The target was a bacterial pantoate--beta-alanine ligase (AMP-forming).

Target sequence: MSSRNVYLSPEQRAQSTVLYRALQRAKALVESGERDARKIIAEMQQLIATASEAKIDYIEIVSTKDLQPIERLDGQVLIALAVYFGKARLIDNIILEISGAHVREIAALP

Starting nanobody, numbered sequentially along the chain: QVQLVESGGGLVQAGGSLRLSCAASGSIPSNAIMGWYRQAPGKQRELVAAIKFADIIAYADSVKGRFTLSRDNAKNTVYLQMNSLKPEDTAVYYCNVNSGGDYWGQGTQVTVSS

Predicted structure:
């Protein structure tokens, strides 16, 4: 569970950027034309695995319409993850709007 | 197993408000979807509002701006505040928890008279 009062060790703090980096890797894959959610999640998993202290709680790609998992990305999607560093649970997400070949990041759901 | 207890339905005039609540018992995974579906007679069950992760909420287009979903994590309870109710909102409202499988409440009737 995420807690604002849980402090990360110096090593864990250094590794915590992996959440942001995994989301940016996913965004880049989608911008390059990847639409297979399983492939994108696998790439995120590989990147997070480089952080020895990280333990994945979840990585999910869902439709913003109903929050259900999706297999092929289209429309507005949310890419979300949660990762433990010790007892600290960190979370992050991005929202992408996909219209054919066009992809843009959205700051928040409407 | 997850058990869901719904309350708050009833009869209300158009333009009125109702607040539904759904308390979930049991262990709820951190990535579970919690929310509300509704079904009018002769129609398919449709999503009304759902919450996932910490605070990501989806609404059906027909209820945006009128309905508000909220969650009390300490009580594993979701609330649906329904304002500006219309006759077409008349339906049985079902609480739903989805965590790889669906759990459904018994349903609560909402009837909006004109």
């Amino acid at each position: 569970m995420s807690s604002r009062n849980v402090y990360l060790s110096p090593e864990q703090r250094a590794q915590s950027t992996v959440l942001y980096r995994a989301l940016q890797r996913a965004k880049a894959l989608v911008e390059s034309g990847e639409r297979d959610a399983r492939k994108i999640i696998a790439e995120m998993q590989q990147l997070i695995a480089t952080a020895s202290e990280a333990k994945i709680d979840y990585i999910e790609i869902v439709s913003t319409k109903d929050l259900q998992p999706i297999e092929r990305l289209d429309g507005q999607v949310l890419i979300a993850l949660a990762v433990y560093f010790g007892k600290a649970r960190l979370i992050d997400n991005i929202i992408l709007e996909i219209s054919g070949a066009h992809v843009r990041e959205i700051a928040a759901l409407p | 197993q997850v058990q869901l207890v719904e309350s708050g339905g009833g009869l209300v005039q158009a333009g009125g408000s109702l607040r539904l609540s759904c308390a979930a018992s049991g262990s709820i995974p951190s990535n579970a979807i919690m929310g509300w579906y509704r079904q009018a007679p002769g129609k398919q069950r449709e999503l009304v509002a759902a919450i996932k992760f910490a605070d990501i909420i989806a609404y059906a287009d027909s209820v945006k701006g009128r309905f508000t979903l909220s969650r009390d994590n300490a009580k594993n309870t979701v609330y649906l505040q329904m304002n500006s109710l219309k006759p077409e909102d008349t339906a049985v409202y079902y609480c739903n928890v989805n965590s790889g499988g669906d759990y459904w409440g018994q349903g609560t009737q909402v009837t909006v008279s004109s």

All structures and binding changes described here were computed predictions, and none was measured in the lab.

## Candidate 1: K52M and F53W

Both changes fell in the nanobody's CDR2. K52 formed a salt bridge with the target's E60 and lay against its L67, while F53 rested on target strand residues Y58, E60, V62, L78 and A80. The candidate ranked far worse than the starting design, and no reliable binding mode emerged. Methionine could not pair with E60, and tryptophan may have been too bulky, but their effects could not be separated.

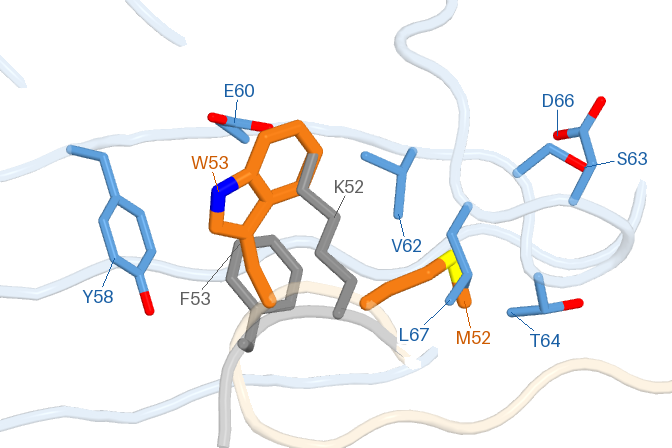
K52M and F53W laid onto the earlier pose near target Y58, E60, V62 and L67, with old side chains gray, new ones orange and target residues blue. These views use one predicted model apiece and draw its polar contacts as dashes; the description keeps to bonds found in a majority of the models.

## Candidate 2: A54S

A54, in CDR2, only grazed the target's I91. With serine there, the nanobody was predicted to bind more weakly. The pose shifted, and S54 brushed the target's R89. Nanobody D55 gained bonds to target Y58 and R89, but S30 lost its hydrogen bonds to target D57 and R89, and N31 slipped off Y58. A hydroxyl may have been a poor neighbor for the nonpolar I91.

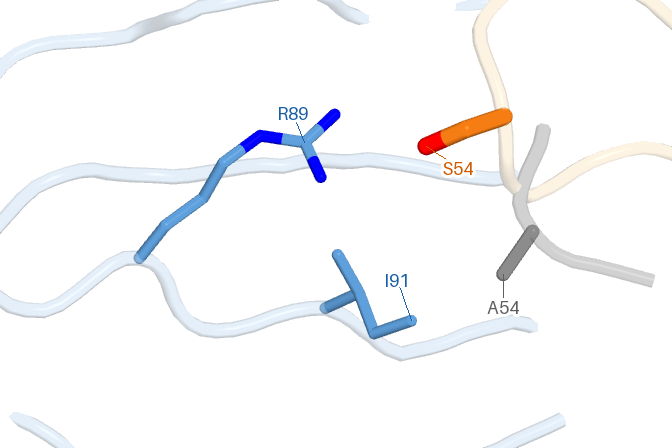
A54S with target R89 and I91.

## Candidate 3: K52R

This change replaced the lysine that paired with target E60 and touched L67 with another positive residue. It came out ahead in the prediction. R52 kept both interactions and added a hydrogen bond to the L67 backbone, although nanobody S30 lost its bond to target R89. Arginine's broad guanidinium group probably helped by serving the acid and the backbone at once. This candidate became the parent sequence, the basis for further changes.

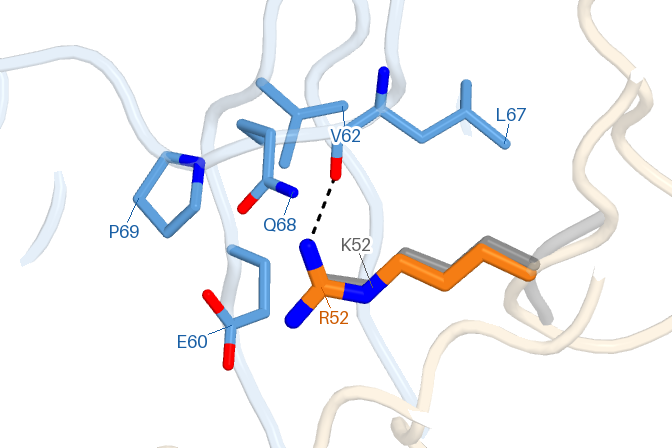
K52R with target E60, V62 and L67.

## Candidate 4: I33R and I57T

I33, in CDR1, lay against Q68 in a target loop, whereas I57, in CDR2, had no lasting target contact. The pair was predicted to bind more tightly than the parent sequence. R33 hydrogen-bonded to the backbone of target D66 and lay along L67 and Q68. T57 just brushed L67, and nanobody A54 settled against target I91. Arginine's long stem and polar tip plausibly suited the loop, though neither change was tested alone. Both joined K52R in the parent sequence.

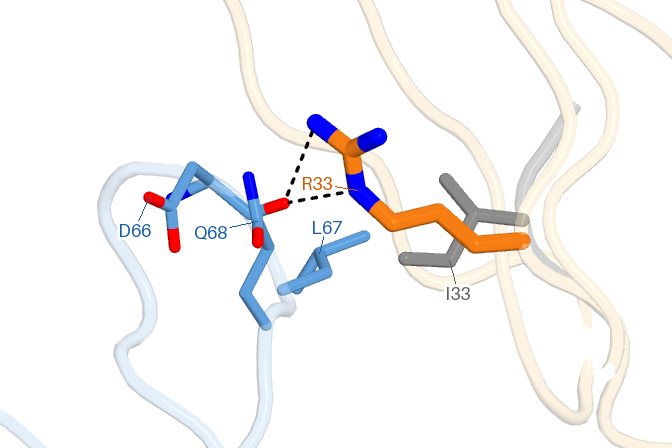
I33R with target D66, L67 and Q68.

## Candidate 5: D55M and I56T

In CDR2, D55 had no persistent partner, and I56 leaned on the target's L78. This candidate fell far behind in the prediction. M55 found no partner either, T56 touched target L67 and L78, and the pose shifted, parting nanobody A54 from target I91. A smaller, more polar residue beside those leucines may have hurt, as may the loss of aspartate from the CDR2 turn.

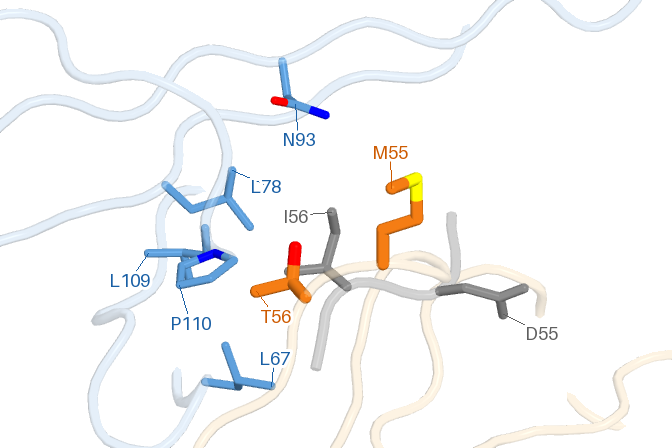
D55M and I56T with target L67, L78 and L109.

## Candidate 6: R52I and A58M

R52 linked the target's E60 to its L67 backbone, and A58, also in CDR2, sat against L67. Changing both made the design rank far worse, with no trustworthy pose. Isoleucine could form neither of arginine's polar bonds, and methionine may have crowded the target loop. Either could have been responsible.

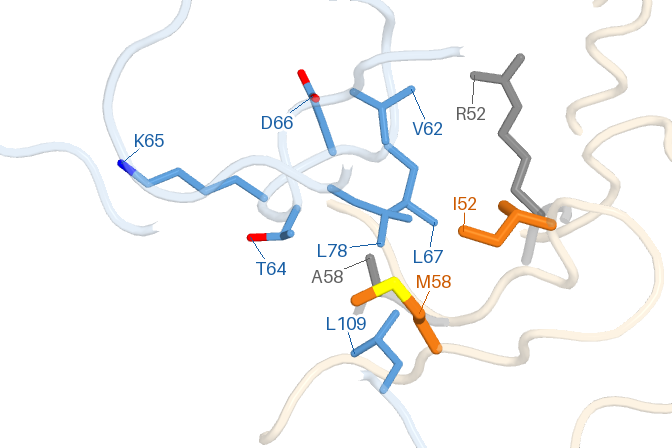
R52I and A58M with target V62, T64, D66 and L67.

## Candidate 7: F53Y and A54L

F53 covered the target patch around Y58, V62 and L78, and A54 touched target I91. The candidate came out level with the parent sequence in the prediction and was not kept. Y53 preserved the ring's contacts and added a hydrogen bond to target E60, while L54 stayed on I91. Nanobody N31 and I56 also moved against target E60 and L67, respectively. The surface apparently accommodated the larger side chains without rewarding them.

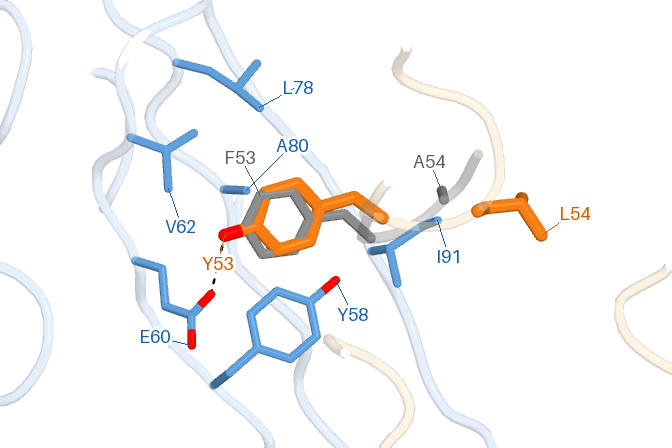
F53Y and A54L with target Y58, E60, L78 and I91.

## Candidate 8: S30D and N31I

In CDR1, S30 was hydrogen-bonded to target D57 and R89 in the parent sequence, while N31 lay on Y58 and hydrogen-bonded to E60. Predicted binding was essentially unchanged, so the parent sequence stood. D30 formed a salt bridge with R89, and I31 lay against Y58 and E60. Nanobody I56 reached target L67, while A54 left I91. The new charge pair and nonpolar contact may have offset the lost hydrogen bonds.

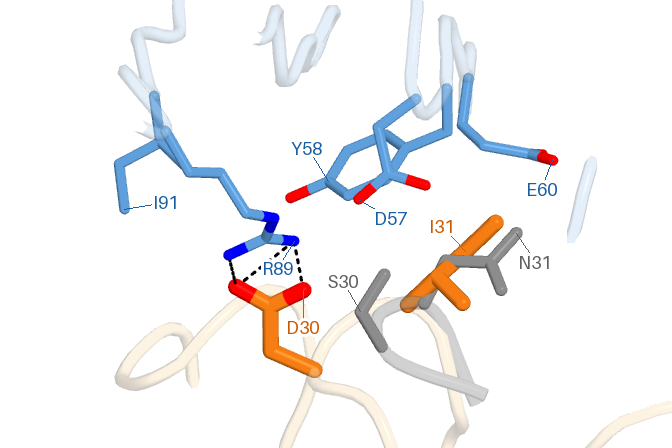
S30D and N31I with target D57, Y58, E60 and R89.

## Candidate 9: A54F

Here an aromatic ring replaced the methyl group that touched target I91. The design ranked about the same and was not adopted. F54 spread over target Y58, R89 and I91, so there was evidently room, but the broader contact brought no advantage. Position 54 seemed to accept nonpolar residues of very different sizes.

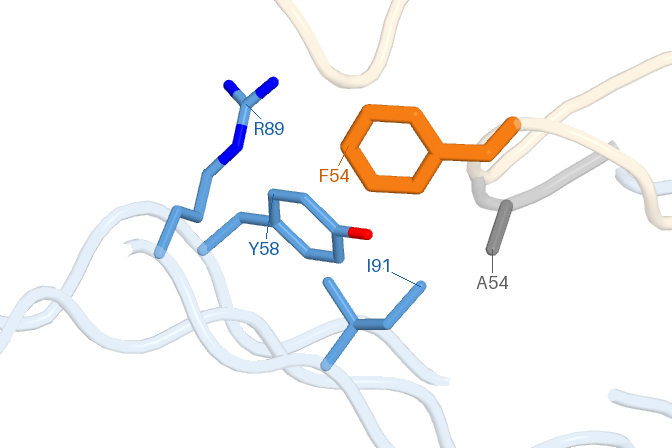
A54F with target Y58, R89 and I91.

## Candidate 10: I56M

The branched side chain resting on target L78 was exchanged for a flexible, unbranched one. The prediction put this candidate on a par with the parent sequence, which was retained. M56 still lay on L78, suggesting that methionine could supply a similar hydrophobic contact.

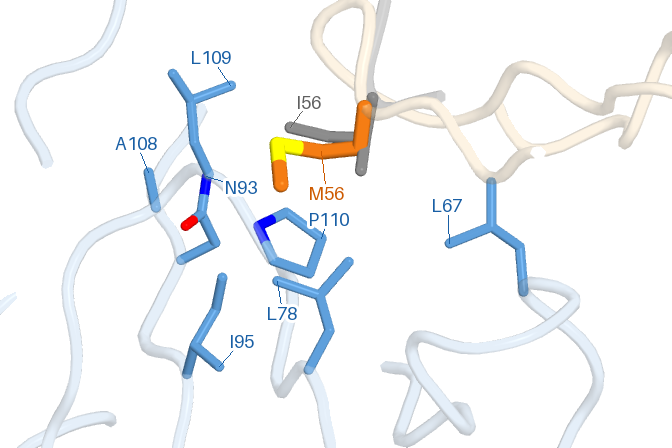
I56M with target L67, L78 and L109.

## Candidate 11: N31V

N31 rested on target Y58 and hydrogen-bonded to E60. The valine variant was predicted to bind more weakly. V31 touched both residues but could not make the hydrogen bond, a likely cost. Isoleucine had also lacked that bond in candidate 8, where its greater size or the accompanying S30D may have compensated.

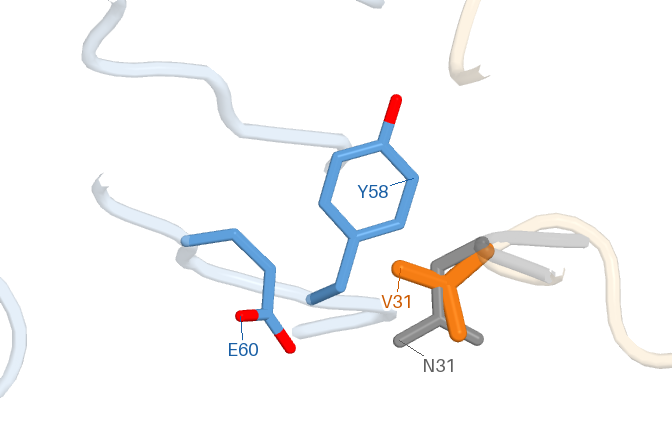
N31V with target Y58 and E60.

## Candidate 12: A58Q

A58 presented only a methyl group to the target's L67. Glutamine at this position ranked far worse. Yet Q58 made more contacts, hydrogen-bonding to the backbone of target T64 and touching T64, K65 and L67. Those contacts did not explain the drop. Perhaps a long side chain kept the nanobody from seating closely against the loop, which would also fit the earlier candidate carrying A58M.

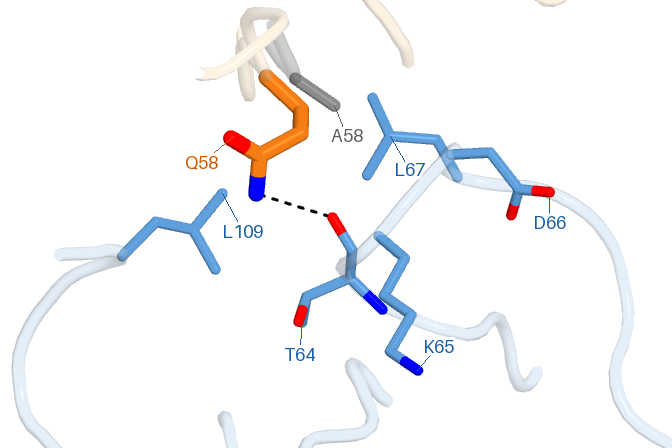
A58Q with target T64, K65 and L67.

## Candidate 13: R52P and I56T

These changes replaced the arginine bonded to target E60 and L67, and the isoleucine on target L78. The candidate came out far behind in the prediction, and the complex could not be modelled with confidence. Proline removed the charge and may have distorted CDR2. However, I56T had already appeared in another large decline, so proline could not take the blame alone.

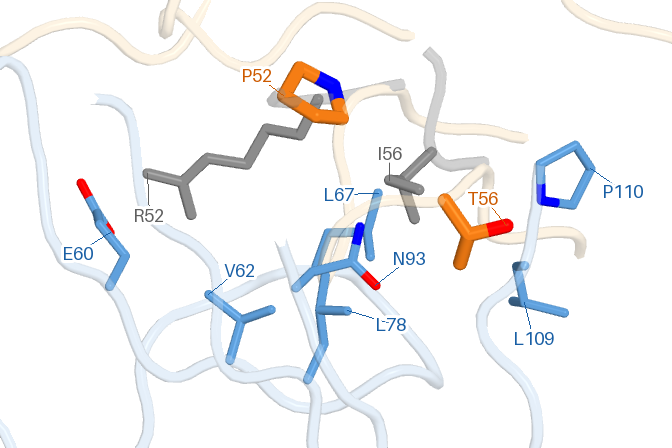
R52P and I56T laid onto the earlier pose near target E60, L67 and L78.

## Candidate 14: S30H and R33Q

S30 hydrogen-bonded to target D57 and R89, while R33 bonded to the D66 backbone and lay along L67 and Q68. Together, the changes were predicted to weaken binding. H30 retained serine's bonds and also leaned on R89, whereas Q33 made just a hydrogen bond to Q68. The reduced hold on the target loop was a plausible cause, though histidine's contribution remained unknown.

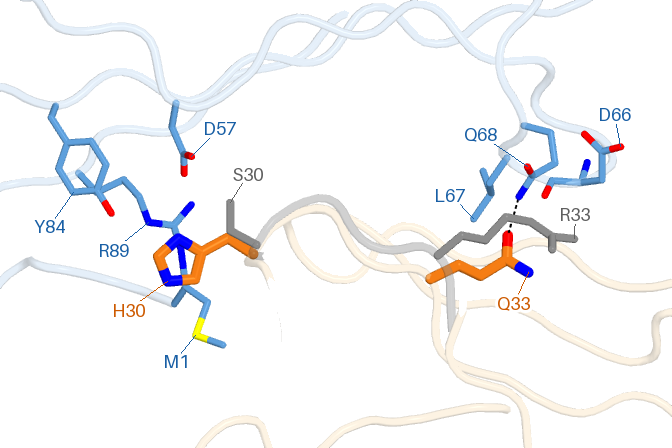
S30H and R33Q with target D57, D66, L67, Q68 and R89.

## Candidate 15: I51G and F53Y

I51, in CDR2, made only glancing contact with target L67, while F53 covered the target's strand patch. The candidate ranked far worse. G51 remained marginal, and Y53 touched Y58 and hydrogen-bonded to E60 but no longer reached V62, L78 or A80. Nanobody D55 engaged target Y58, R89 and I91, while S30 lost D57 and N31 lost Y58 and E60. Residue 51 usually faces a nanobody's core, so glycine may have left CDR2 unsupported, although this pair alone could not establish that.

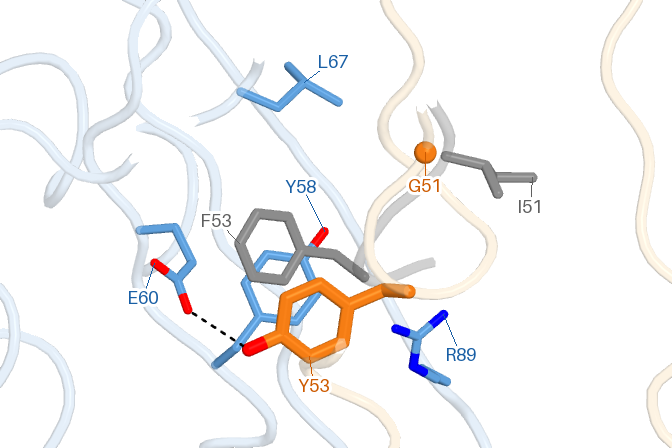
I51G and F53Y, with the old binder laid onto the new pose, near target Y58, E60, L67 and R89.

## Candidate 16: D55N and I56L

Both changes were conservative, one at D55, which lacked a steady target partner, and one at I56, which touched target L78. The pair came out behind in the prediction. N55 remained unpaired and L56 still touched L78, so the contacts offered no explanation. Side-chain shape at 56 or the charge at 55 may have mattered.

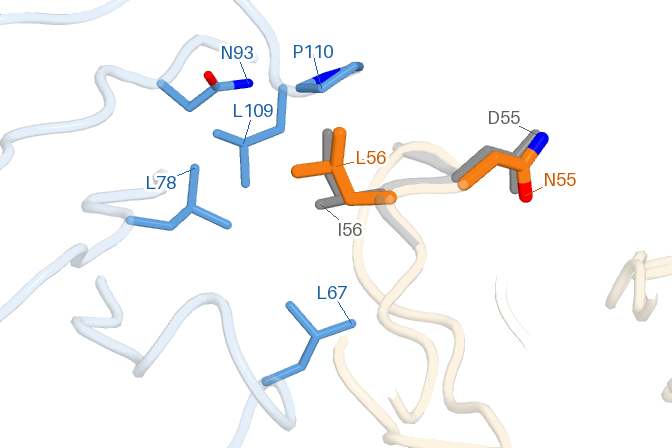
D55N and I56L with target L67, L78 and L109.

## Candidate 17: I51H

A polar ring replaced the isoleucine that skimmed target L67. This design was predicted to bind more weakly. H51 likewise only skimmed L67, while nanobody I56 gained contact with L67 and A54 parted from target I91. The same small shifts had accompanied a neutral result in candidate 8, so the cost more likely arose from poorer hydrophobic support beneath CDR2.

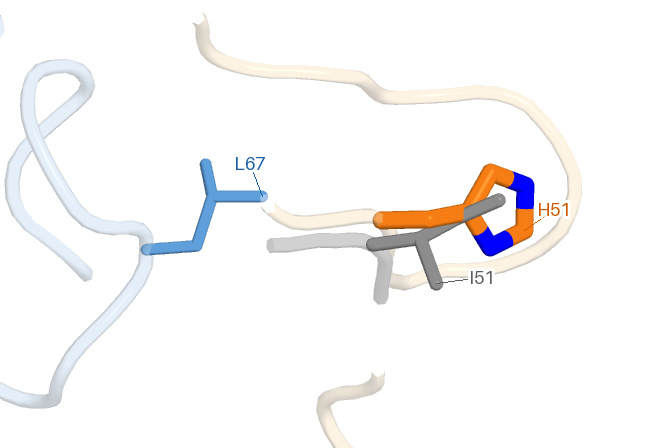
I51H with target L67.

## Candidate 18: R33Y and R52N

R33 and R52 bonded to the target backbone at D66 and L67, respectively, and R52 also paired with E60. Replacing both arginines left the candidate far behind in the prediction, without a credible pose. Asparagine was short and neutral, and tyrosine may have fitted the loop poorly. Every candidate lacking a positive charge at 52 had lost its pose, although each carried a second change.

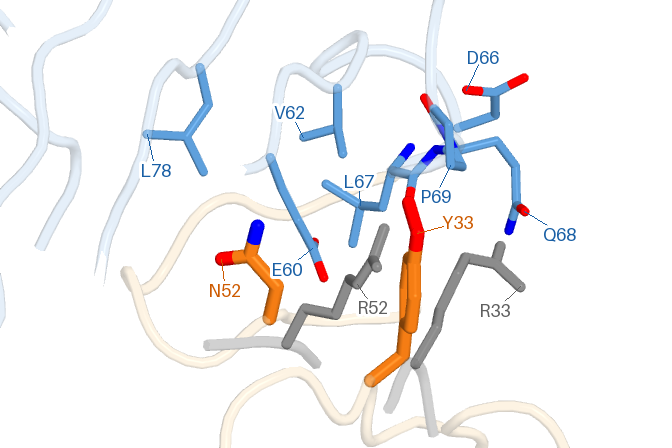
R33Y and R52N with target E60, D66, L67 and Q68.

## Candidate 19: F53Y

This change added a hydroxyl to the ring lying on target Y58, E60, V62, L78 and A80. The candidate ranked about level with the parent sequence and was not kept. Y53 held those contacts and hydrogen-bonded to E60. Nanobody N31 and I56 moved against target E60 and L67, and A54 left I91. The new bond may only have repaid the cost of taking polar groups out of water. Tyrosine's neutrality here pointed to I51G as the main liability in candidate 15.

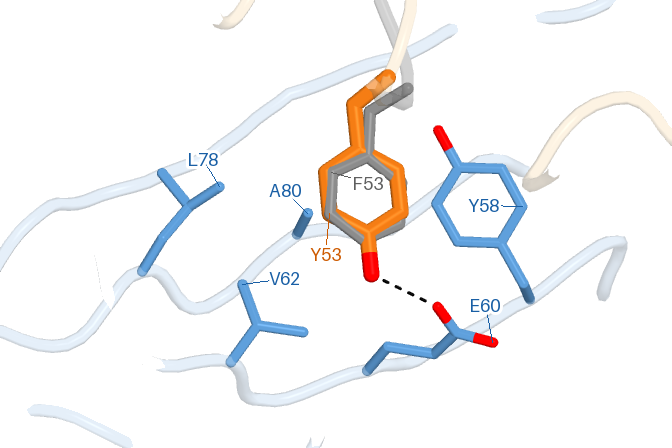
F53Y with target Y58, E60, V62, L78 and A80.

## The final design and the target's preferences

The best design was candidate 4, carrying I33R, K52R and I57T. It ranked far better than the starting nanobody, and its interface was predicted with confidence.

Final sequence: QVQLVESGGGLVQAGGSLRLSCAASGSIPSNARMGWYRQAPGKQRELVAAIRFADITAYADSVKGRFTLSRDNAKNTVYLQMNSLKPEDTAVYYCNVNSGGDYWGQGTQVTVSS

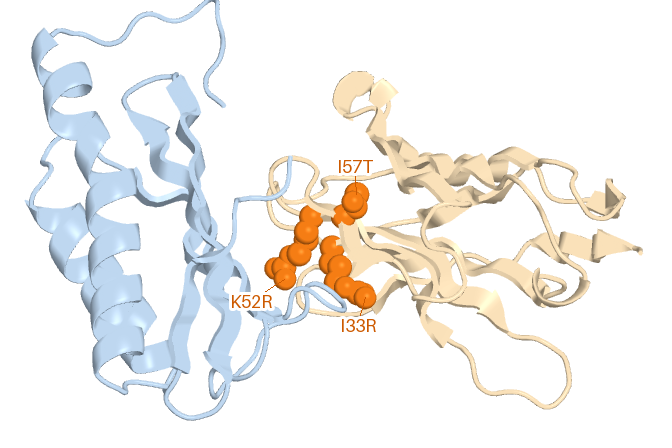
The final complex, with the target pale blue, the nanobody pale orange and the changed side chains at 33, 52 and 57 as orange spheres.

The predictions favored a positive residue at nanobody position 52, preferably arginine, to pair with target E60 and reach the L67 backbone. Beside it, they favored phenylalanine or tyrosine at 53 over the target's Y58, V62, L78 and A80. The target's D66 to Q68 loop appeared to suit arginine at 33, though that gain came together with T57. Nanobody A58 and framework L47 also rested on this loop.

Around those anchors, the predictions favored isoleucine or methionine at 56 against target L78, a nonpolar residue at 54 near I91, and asparagine over valine at 31 beside E60. Serine at 30 supplied hydrogen bonds to target D57 and R89, and no replacement brought a gain.

The changes to avoid, by these predictions, were removing the charge at 52, enlarging A58, placing serine at 54 and replacing I51 with glycine or histidine. Changing D55 and I56 together was also unfavorable. Extra contacts alone did not reliably improve a design, and residues that hardly met the target could still matter, probably by holding CDR2 in shape.